# Antibody replacements at the surface of LptE

The target was the LPS-assembly lipoprotein LptE from a Xanthomonadales bacterium. The site spanned several strands and neighbouring loops and helices, mixing hydrophobic and charged side chains.

Target: MFQLTRYALCLCLVLLAGCGFQLRQAAPLPAALSQVQVVQLDPLGLLSRQLERELVQAGARLAESDAATLEVVSERFDRRVLAVDSRARVSEYELELRVAFRLSDAAGKELIAREEFVLTRDYAFDELAAIGASQEEALIREELTRDAARRILQRATGAIQ

Starting antibody Fv: VH: EVQLVESGGALVQPGRSLRLSCAASGFTFSKYNMHWVRQAPGKGLEWVSGISSNGGSKGYADSVKGRFTISRDNAKNSLYLQVNSLRAEDTALYYCVKDKYVADEDIETVNLFEYWGQGTLVTVSS VL: DIVMTQFPLSLPVTPGEPASISCRSSQSLFVYSGKSGLDWYLQKPGQSPQLLIYLASNRASGVPDRFSGSGSGTDFTLKISRVEAEDVGVYYCMQRKSLYTFGQGTRLEIK

Here is the predicted structure of the unmutated complex.
Amino acid sequence: MFQLTRYALCLCLVLLAGCGFQLRQAAPLPAALSQVQVVQLDPLGLLSRQLERELVQAGARLAESDAATLEVVSERFDRRVLAVDSRARVSEYELELRVAFRLSDAAGKELIAREEFVLTRDYAFDELAAIGASQEEALIREELTRDAARRILQRATGAIQ
Amino acid sequence: EVQLVESGGALVQPGRSLRLSCAASGFTFSKYNMHWVRQAPGKGLEWVSGISSNGGSKGYADSVKGRFTISRDNAKNSLYLQVNSLRAEDTALYYCVKDKYVADEDIETVNLFEYWGQGTLVTVSS
Amino acid sequence: DIVMTQFPLSLPVTPGEPASISCRSSQSLFVYSGKSGLDWYLQKPGQSPQLLIYLASNRASGVPDRFSGSGSGTDFTLKISRVEAEDVGVYYCMQRKSLYTFGQGTRLEIK
């Protein structure tokens, strides 16, 4: 009985260490991204702010001169109905985040030509619980924005290496 | 058909607070960024604050940062500006402003100031 | 942080003559390859501002083609090829690279 409990406890500790270790480790940035400027046509764009946070967390310095330029060319959210229930009320939505971006180095040389991608997330909707559904949508929008920033950063790192 | 109706402007003493409101209609409010722009009597335009379509990003001019708070309620189609610690230099007509999206083959989505309300007057005087 | 400077601040013109308004920024306004985050607005007497030009050179919908914008980086110009009586008002440039900042305005008046 004690032997089995000790093995289970040790296994849980090893699993926790492995998962946390993997998820928190920042990837090294290429030297070309050590100084970077994030630019977006919409000065209030959420994705540019998220990209700045991700880049700084990865060790970049935000700078306006002698810096690579990461341009968020487009950031658009759309919501569309996926399903209705037996009373013709909306029961599912899809959130779509459409992003276009490009990357140039400090000398203005193109590193990534304009690329576009789409991220989507479906979620259940209950019209009778609209307040809770609004909070869930806000969390999904934040998650999509974070995922888009990570995808752009991964793409940028891969293009330089 | 786009309508932006501001309210909440008043004559107040320095150090007081006001809450400005903008009731929006004629468009899908939750799709667009919204802004406050002010104009002191006989003076030029000054951008005060902006808020993204979902409320997740907010910006403030340096002259109001820390004193003003922008917010929106997409369920009520309403934009708000909480103006605290008012000063004489905050005296102005405050406009509610709606973004516009412009897109074509060569230009991505561009957010532009398209529609302006008539404004609500804030007067800060002792 | 970006300072926008317009000149002249007052511009009296004869109807039918051209007009030119300059706008200078304290920093480069490049925001997208070949684009500058500089827009032009007109505030007619007793009216709310209206958009004329966006991204330095693009004419807004419904704006007469006598209005044109040019420039890039830090120096920008709004031109009116033939001024009409309805063009009276205050013209503002506005940067949109780092939040938003208006110029001081240029008052266009008929002589």

The structures and all effects on binding were a prediction model's best guesses, not measurements. Each variant was built on the best design so far, the template. Antibody residues are marked heavy or light, and numbering is sequential along each chain.

## Aspartate in place of heavy Asn54, threonine in place of heavy Lys58

Heavy Asn54 grazed target Leu46 and Arg141, and heavy Lys58 grazed target Leu44. Predicted binding was on par with the template, which stayed. The aspartate lay against target Phe77 and hydrogen-bonded to its backbone, while the threonine found no lasting partner. Losses elsewhere, including a salt bridge to target Arg114, may have offset the gains.

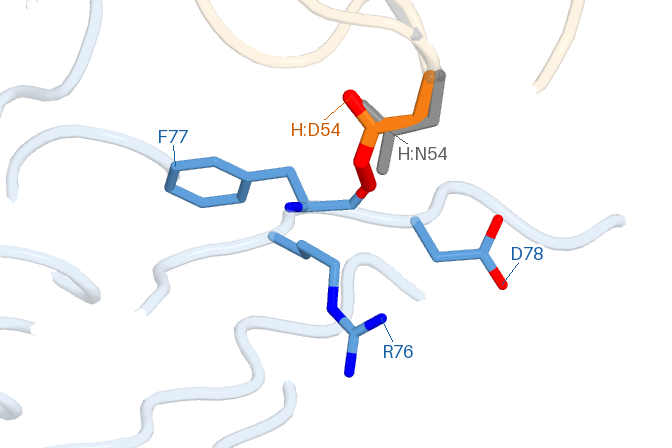
Aspartate (orange) in place of heavy Asn54 (gray, overlaid on the new pose), with target Arg76, Phe77 and Asp78 (blue). Only one of the repeated predictions is pictured each time, with dashes for its possible hydrogen bonds; the text counts only contacts that most of the models share.

## Lysine in place of light Gln27, leucine in place of light Val31

Light Gln27 brushed target Glu64, and light Val31 rested on target Leu41. With these replacements, the modelled antibody engaged LptE far worse than the template did. No reliable pose emerged, though the larger leucine may have crowded the target.

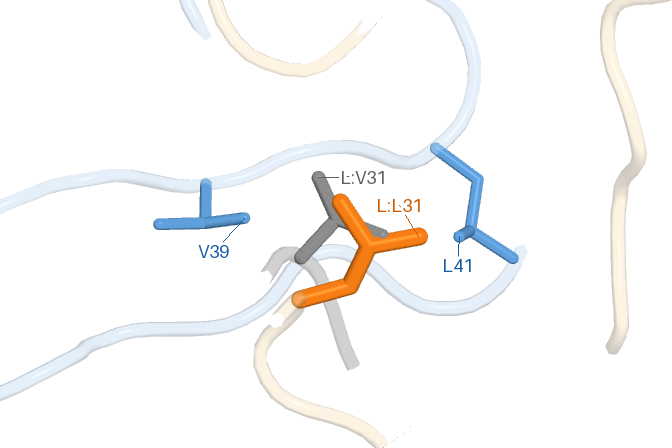
Leucine in place of light Val31, overlaid on the template's pose with target Val39 and Leu41.

## Aspartate in place of heavy Asn111, phenylalanine in place of light Val31

Heavy Asn111 hydrogen-bonded to target Asp42, and light Val31 touched target Leu41. In this pair's presence, predicted binding appeared greatly diminished. The pose was uncertain, but two facing carboxylates or an oversized ring could have been responsible.

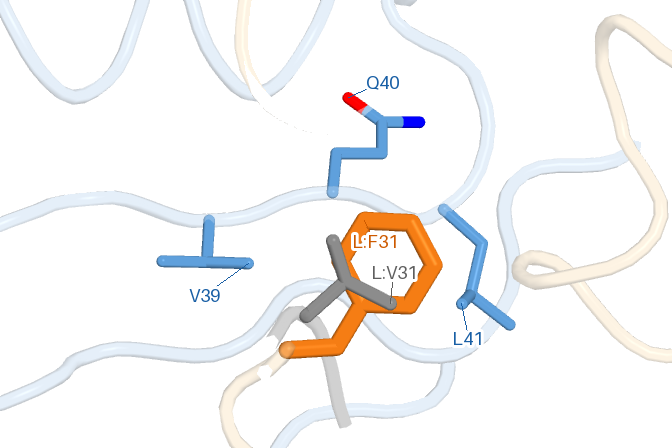
Phenylalanine in place of light Val31, overlaid on the template's pose with target Val39, Gln40 and Leu41.

## Phenylalanine in place of heavy Ser52, serine in place of heavy Gly59

Both original residues skimmed target Leu44. Under this variant, interaction was predicted to be disfavoured. The model settled on no clear arrangement, perhaps because larger side chains lacked room beside that loop.

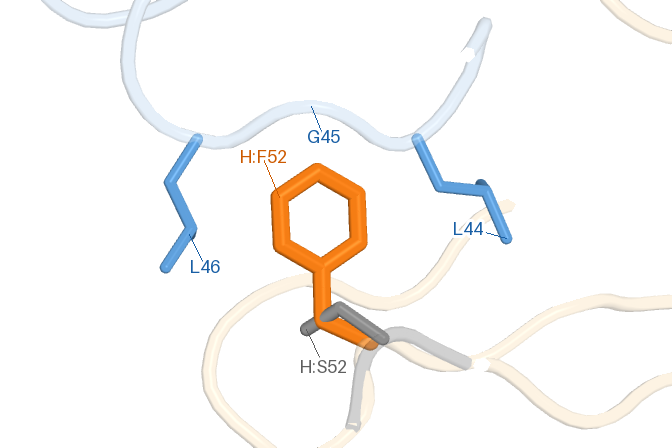
Phenylalanine in place of heavy Ser52, overlaid on the template's pose with target Leu44, Gly45 and Leu46.

## Aspartate in place of heavy Glu108, asparagine in place of light Lys97

Heavy Glu108 lay on target Val73 and salt-bridged target Arg114, while light Lys97 just reached target Gln37. Put simply, this variant was expected to stick far less tightly. Shortening the acid might have strained the bridge, but without a trustworthy pose neither replacement could be blamed.

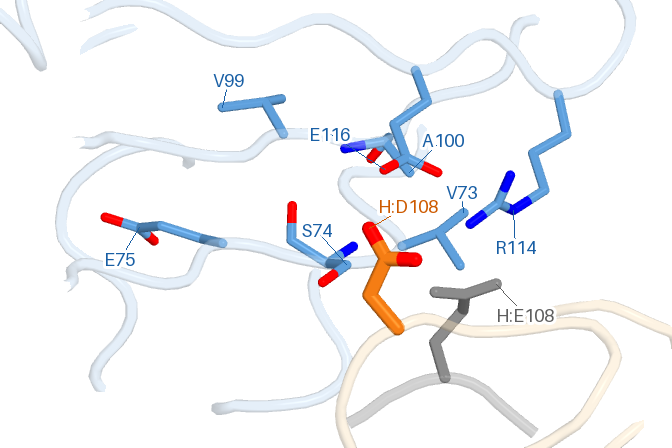
Aspartate in place of heavy Glu108, overlaid on the template's pose with target Val73 and Arg114.

## Serine in place of light Tyr32, isoleucine in place of light Ser33

Light Tyr32 contacted target Leu41, Glu71 and Arg102, hydrogen-bonding to the arginine, and light Ser33 grazed the latter two. Built from the template, this variant was the stronger predicted binder and succeeded it.

The serine kept the contact with target Leu41 and hydrogen-bonded to target Glu71, while the isoleucine settled on target Thr69. Heavy Ser53 and Asn111 gained hydrogen bonds, although heavy Ser57 lost its contacts. A small polar residue beside a hydrophobic one probably fitted these strands better.

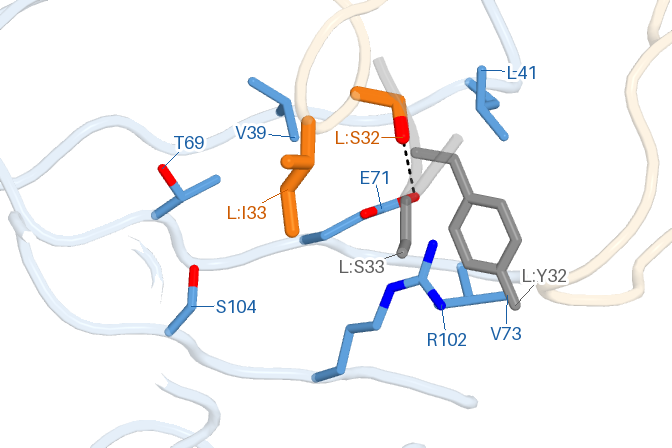
Serine and isoleucine in place of light Tyr32 and Ser33, with target Leu41, Thr69, Glu71 and Arg102.

## Aspartate in place of light Ser28, glycine in place of light Arg96

Light Ser28 had marginal contact with target Glu64, as did light Arg96 with target Leu41 and Pro43. The variant showed far weaker predicted binding than the template. It could not be placed reliably, and glycine may have loosened its loop.

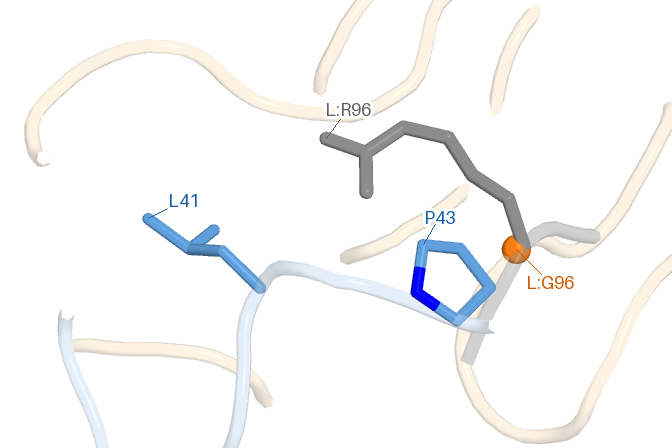
Glycine in place of light Arg96, overlaid on the template's pose with target Leu41 and Pro43.

## Threonine in place of heavy Ala103, leucine in place of light Val31

Heavy Ala103 brushed target Ser74, and light Val31 still rested on target Leu41. With this pair installed, LptE was engaged far worse in the model, with no dependable pose. Every variant enlarging light Val31 had fared badly, suggesting a tight space, although each carried another replacement.

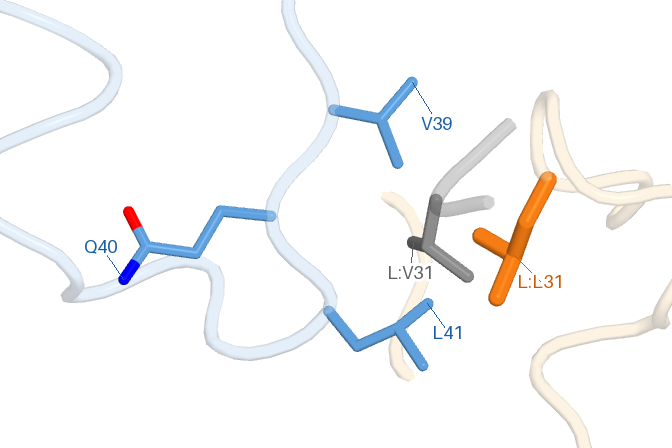
Leucine in place of light Val31, with target Val39, Gln40 and Leu41.

## Aspartates in place of heavy Asn54 and Glu108

In this template, heavy Asn54 hydrogen-bonded to target Phe77's backbone, and heavy Glu108 had no steady partner. With both aspartates present, predicted binding appeared enhanced, and they were carried forward.

Heavy Asp54 lay against target Phe77 and salt-bridged target Arg141, while heavy Asp108 remained unengaged. That bridge plausibly helped, since it was absent when the same replacement had earlier brought no gain.

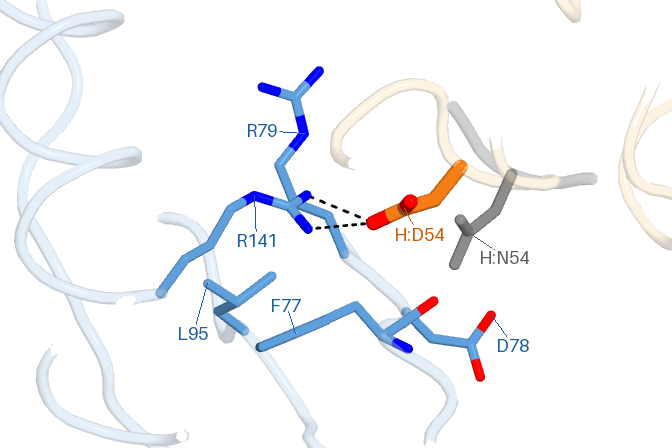
Aspartate in place of heavy Asn54, with target Phe77 and Arg141.

## Leucine in place of heavy Asn33, alanine in place of heavy Glu105

Heavy Asn33 now only skimmed target Asp42 and Leu44, and heavy Glu105 skimmed target Arg114. Under this variant, the computed interaction was disfavoured. The leucine met target Leu44, the alanine held no contact, and heavy Asp54 neared target Glu137. Charge repulsion may have outweighed the added packing.

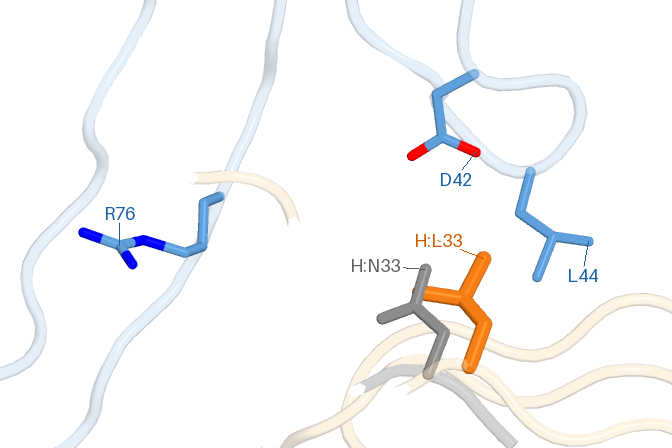
Leucine in place of heavy Asn33, with target Asp42, Leu44 and Arg76.

## Alanine in place of heavy Ser53, serine in place of heavy Asp104

Heavy Ser53 hydrogen-bonded to target Arg76, and heavy Asp104's backbone to target Arg114. In short, the antibody was predicted to stick about as before, so the template stayed. Both bonds vanished and the new serine merely grazed target Arg76, suggesting neither bond was essential.

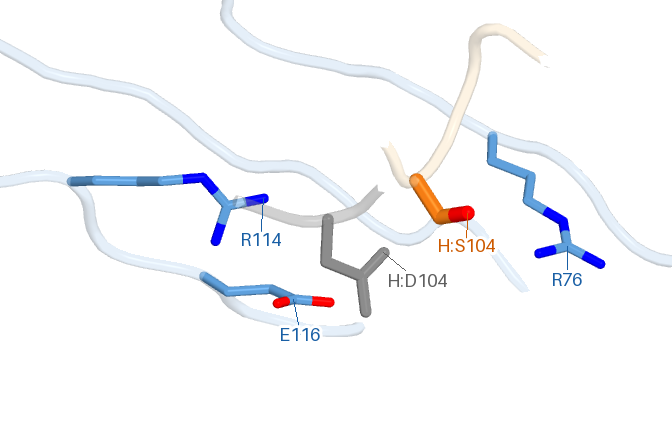
Serine in place of heavy Asp104, with target Arg76, Arg114 and Glu116.

## Glutamine in place of heavy Asn33, lysine in place of heavy Ile107

Heavy Asn33 scarcely reached target Asp42 and Leu44, while heavy Ile107 covered target Val73. The resulting variant was the stronger predicted binder and became the template.

The glutamine hydrogen-bonded to target Asp42, probably helped by its extra methylene. The lysine only brushed target Arg114, but heavy Asp108 now salt-bridged that arginine and took over the contact with target Val73. Either replacement could have driven the gain.

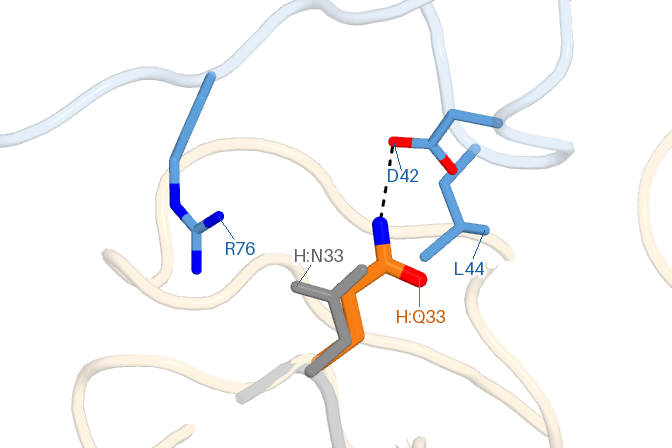
Glutamine in place of heavy Asn33, with target Asp42, Leu44 and Arg76.

## Leucine in place of light Ile33, arginine in place of light Ser98

Light Ile33 touched target Thr69 and Glu71, its backbone hydrogen-bonding to the latter, and light Ser98 grazed target Pro43. The variant was expected to bind more weakly than the template.

The leucine retained only target Thr69, while the arginine contacted target Arg49 and salt-bridged target Glu52. Heavy Asp108 lost its hydrophobic contacts, so the new bridge apparently could not repay the lost packing.

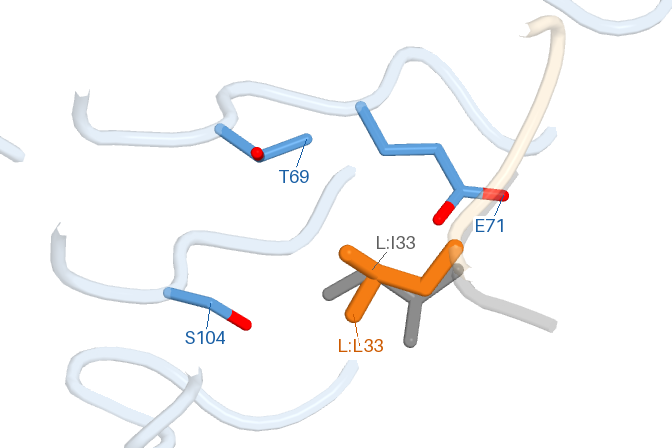
Leucine in place of light Ile33, with target Thr69, Glu71 and Ser104.

## Phenylalanine in place of heavy Asp106, tyrosine in place of heavy Asp108

Heavy Asp108 lay against target Leu41 and Val73 and salt-bridged target Arg102 and Arg114, both of which heavy Asp106 brushed. With the aromatics in place, modelled engagement was far worse.

The pose shifted, leaving the tyrosine on target Leu41 and the phenylalanine's backbone hydrogen-bonded to target Arg114. Removing two acids beside two arginines was the likely cost.

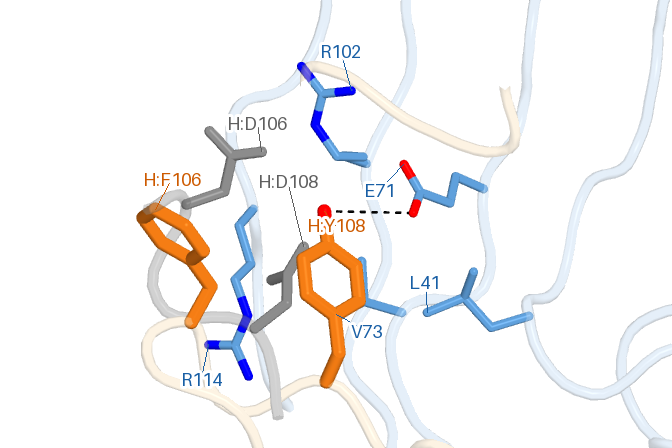
Phenylalanine and tyrosine in place of heavy Asp106 and Asp108, with target Leu41, Val73, Arg102 and Arg114.

## Alanine in place of heavy Gly56, serine in place of heavy Asp108

Heavy Gly56 skimmed target Arg141, and heavy Asp108 bridged target Arg102 and Arg114. With these replacements present, predicted binding appeared diminished. The alanine met target Arg141, but the serine only grazed target Leu41 and Val73. Heavy Asp106 picked up a bridge to target Arg102, presumably an incomplete substitute.

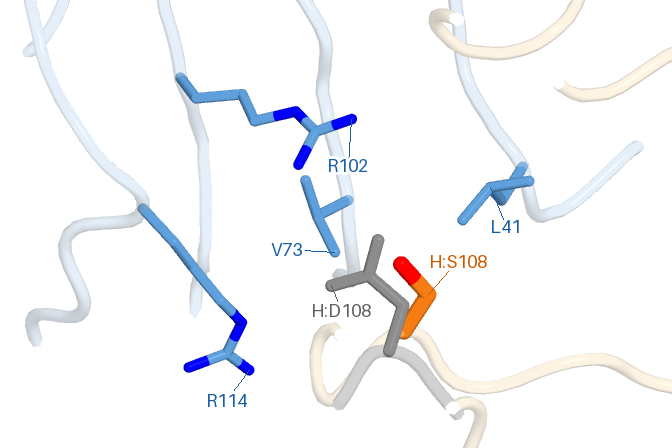
Serine in place of heavy Asp108, with target Leu41, Val73, Arg102 and Arg114.

## Asparagine in place of heavy Gln33, glutamate in place of heavy Asp108

Heavy Gln33 hydrogen-bonded to target Asp42, and heavy Asp108 held target Arg102 and Arg114. Under this double reversion, interaction was predicted to be disfavoured. The asparagine lost the hydrogen bond, and the glutamate bridged only target Arg114. With charges unchanged, side-chain length probably mattered at one or both positions.

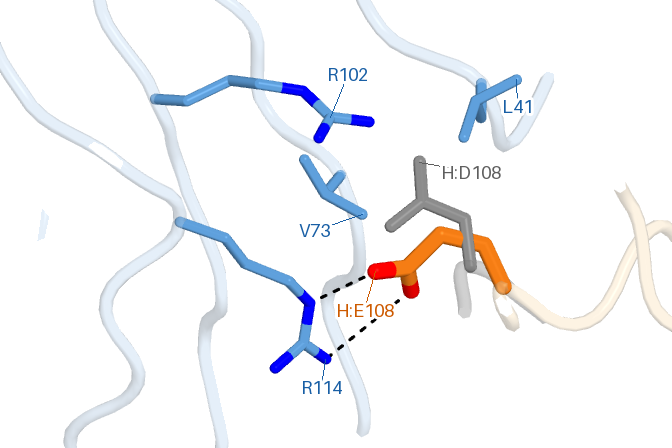
Glutamate in place of heavy Asp108, with target Leu41, Val73, Arg102 and Arg114.

## The replacements carried forward

The best design combined light Ser32 and Ile33 with heavy Gln33, Asp54, Lys107 and Asp108. It was predicted to bind far better than the starting antibody, with a confidently modelled interface.

Final sequence: VH: EVQLVESGGALVQPGRSLRLSCAASGFTFSKYQMHWVRQAPGKGLEWVSGISSDGGSKGYADSVKGRFTISRDNAKNSLYLQVNSLRAEDTALYYCVKDKYVADEDKDTVNLFEYWGQGTLVTVSS VL: DIVMTQFPLSLPVTPGEPASISCRSSQSLFVSIGKSGLDWYLQKPGQSPQLLIYLASNRASGVPDRFSGSGSGTDFTLKISRVEAEDVGVYYCMQRKSLYTFGQGTRLEIK

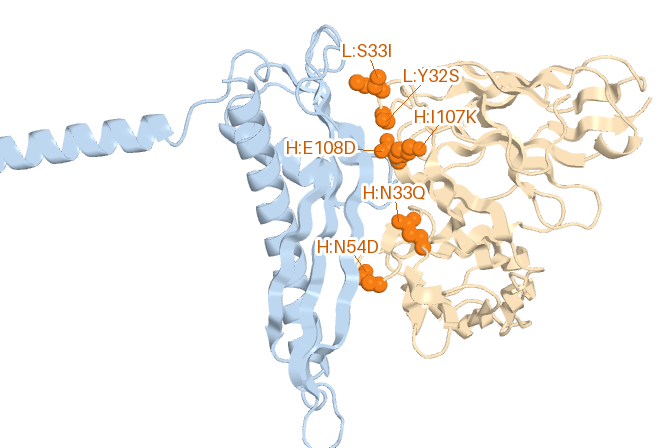
The final complex, with LptE pale blue, the antibody pale orange and the replaced side chains as orange spheres.

## What LptE wanted from a binder

The predictions favoured short acids facing target arginines: heavy Asp108 at target Arg102 and Arg114, and heavy Asp54 at target Arg141. Target Asp42 suited a neutral hydrogen-bond donor with enough reach, heavy Gln33. Along target Leu41, Thr69 and Glu71, the preferred pattern was compact light Val31, small polar light Ser32 and branched hydrophobic light Ile33. Light Phe30 added packing on the strands, and light Arg96, Leu99 and Tyr100 held the loop around target Pro43.

The predictions argued against enlarging light Val31, stripping light Arg96 to glycine, neutralising heavy Asp108, or placing an acid against target Asp42. Because replacements always came in pairs, each of these preferences remained an inference.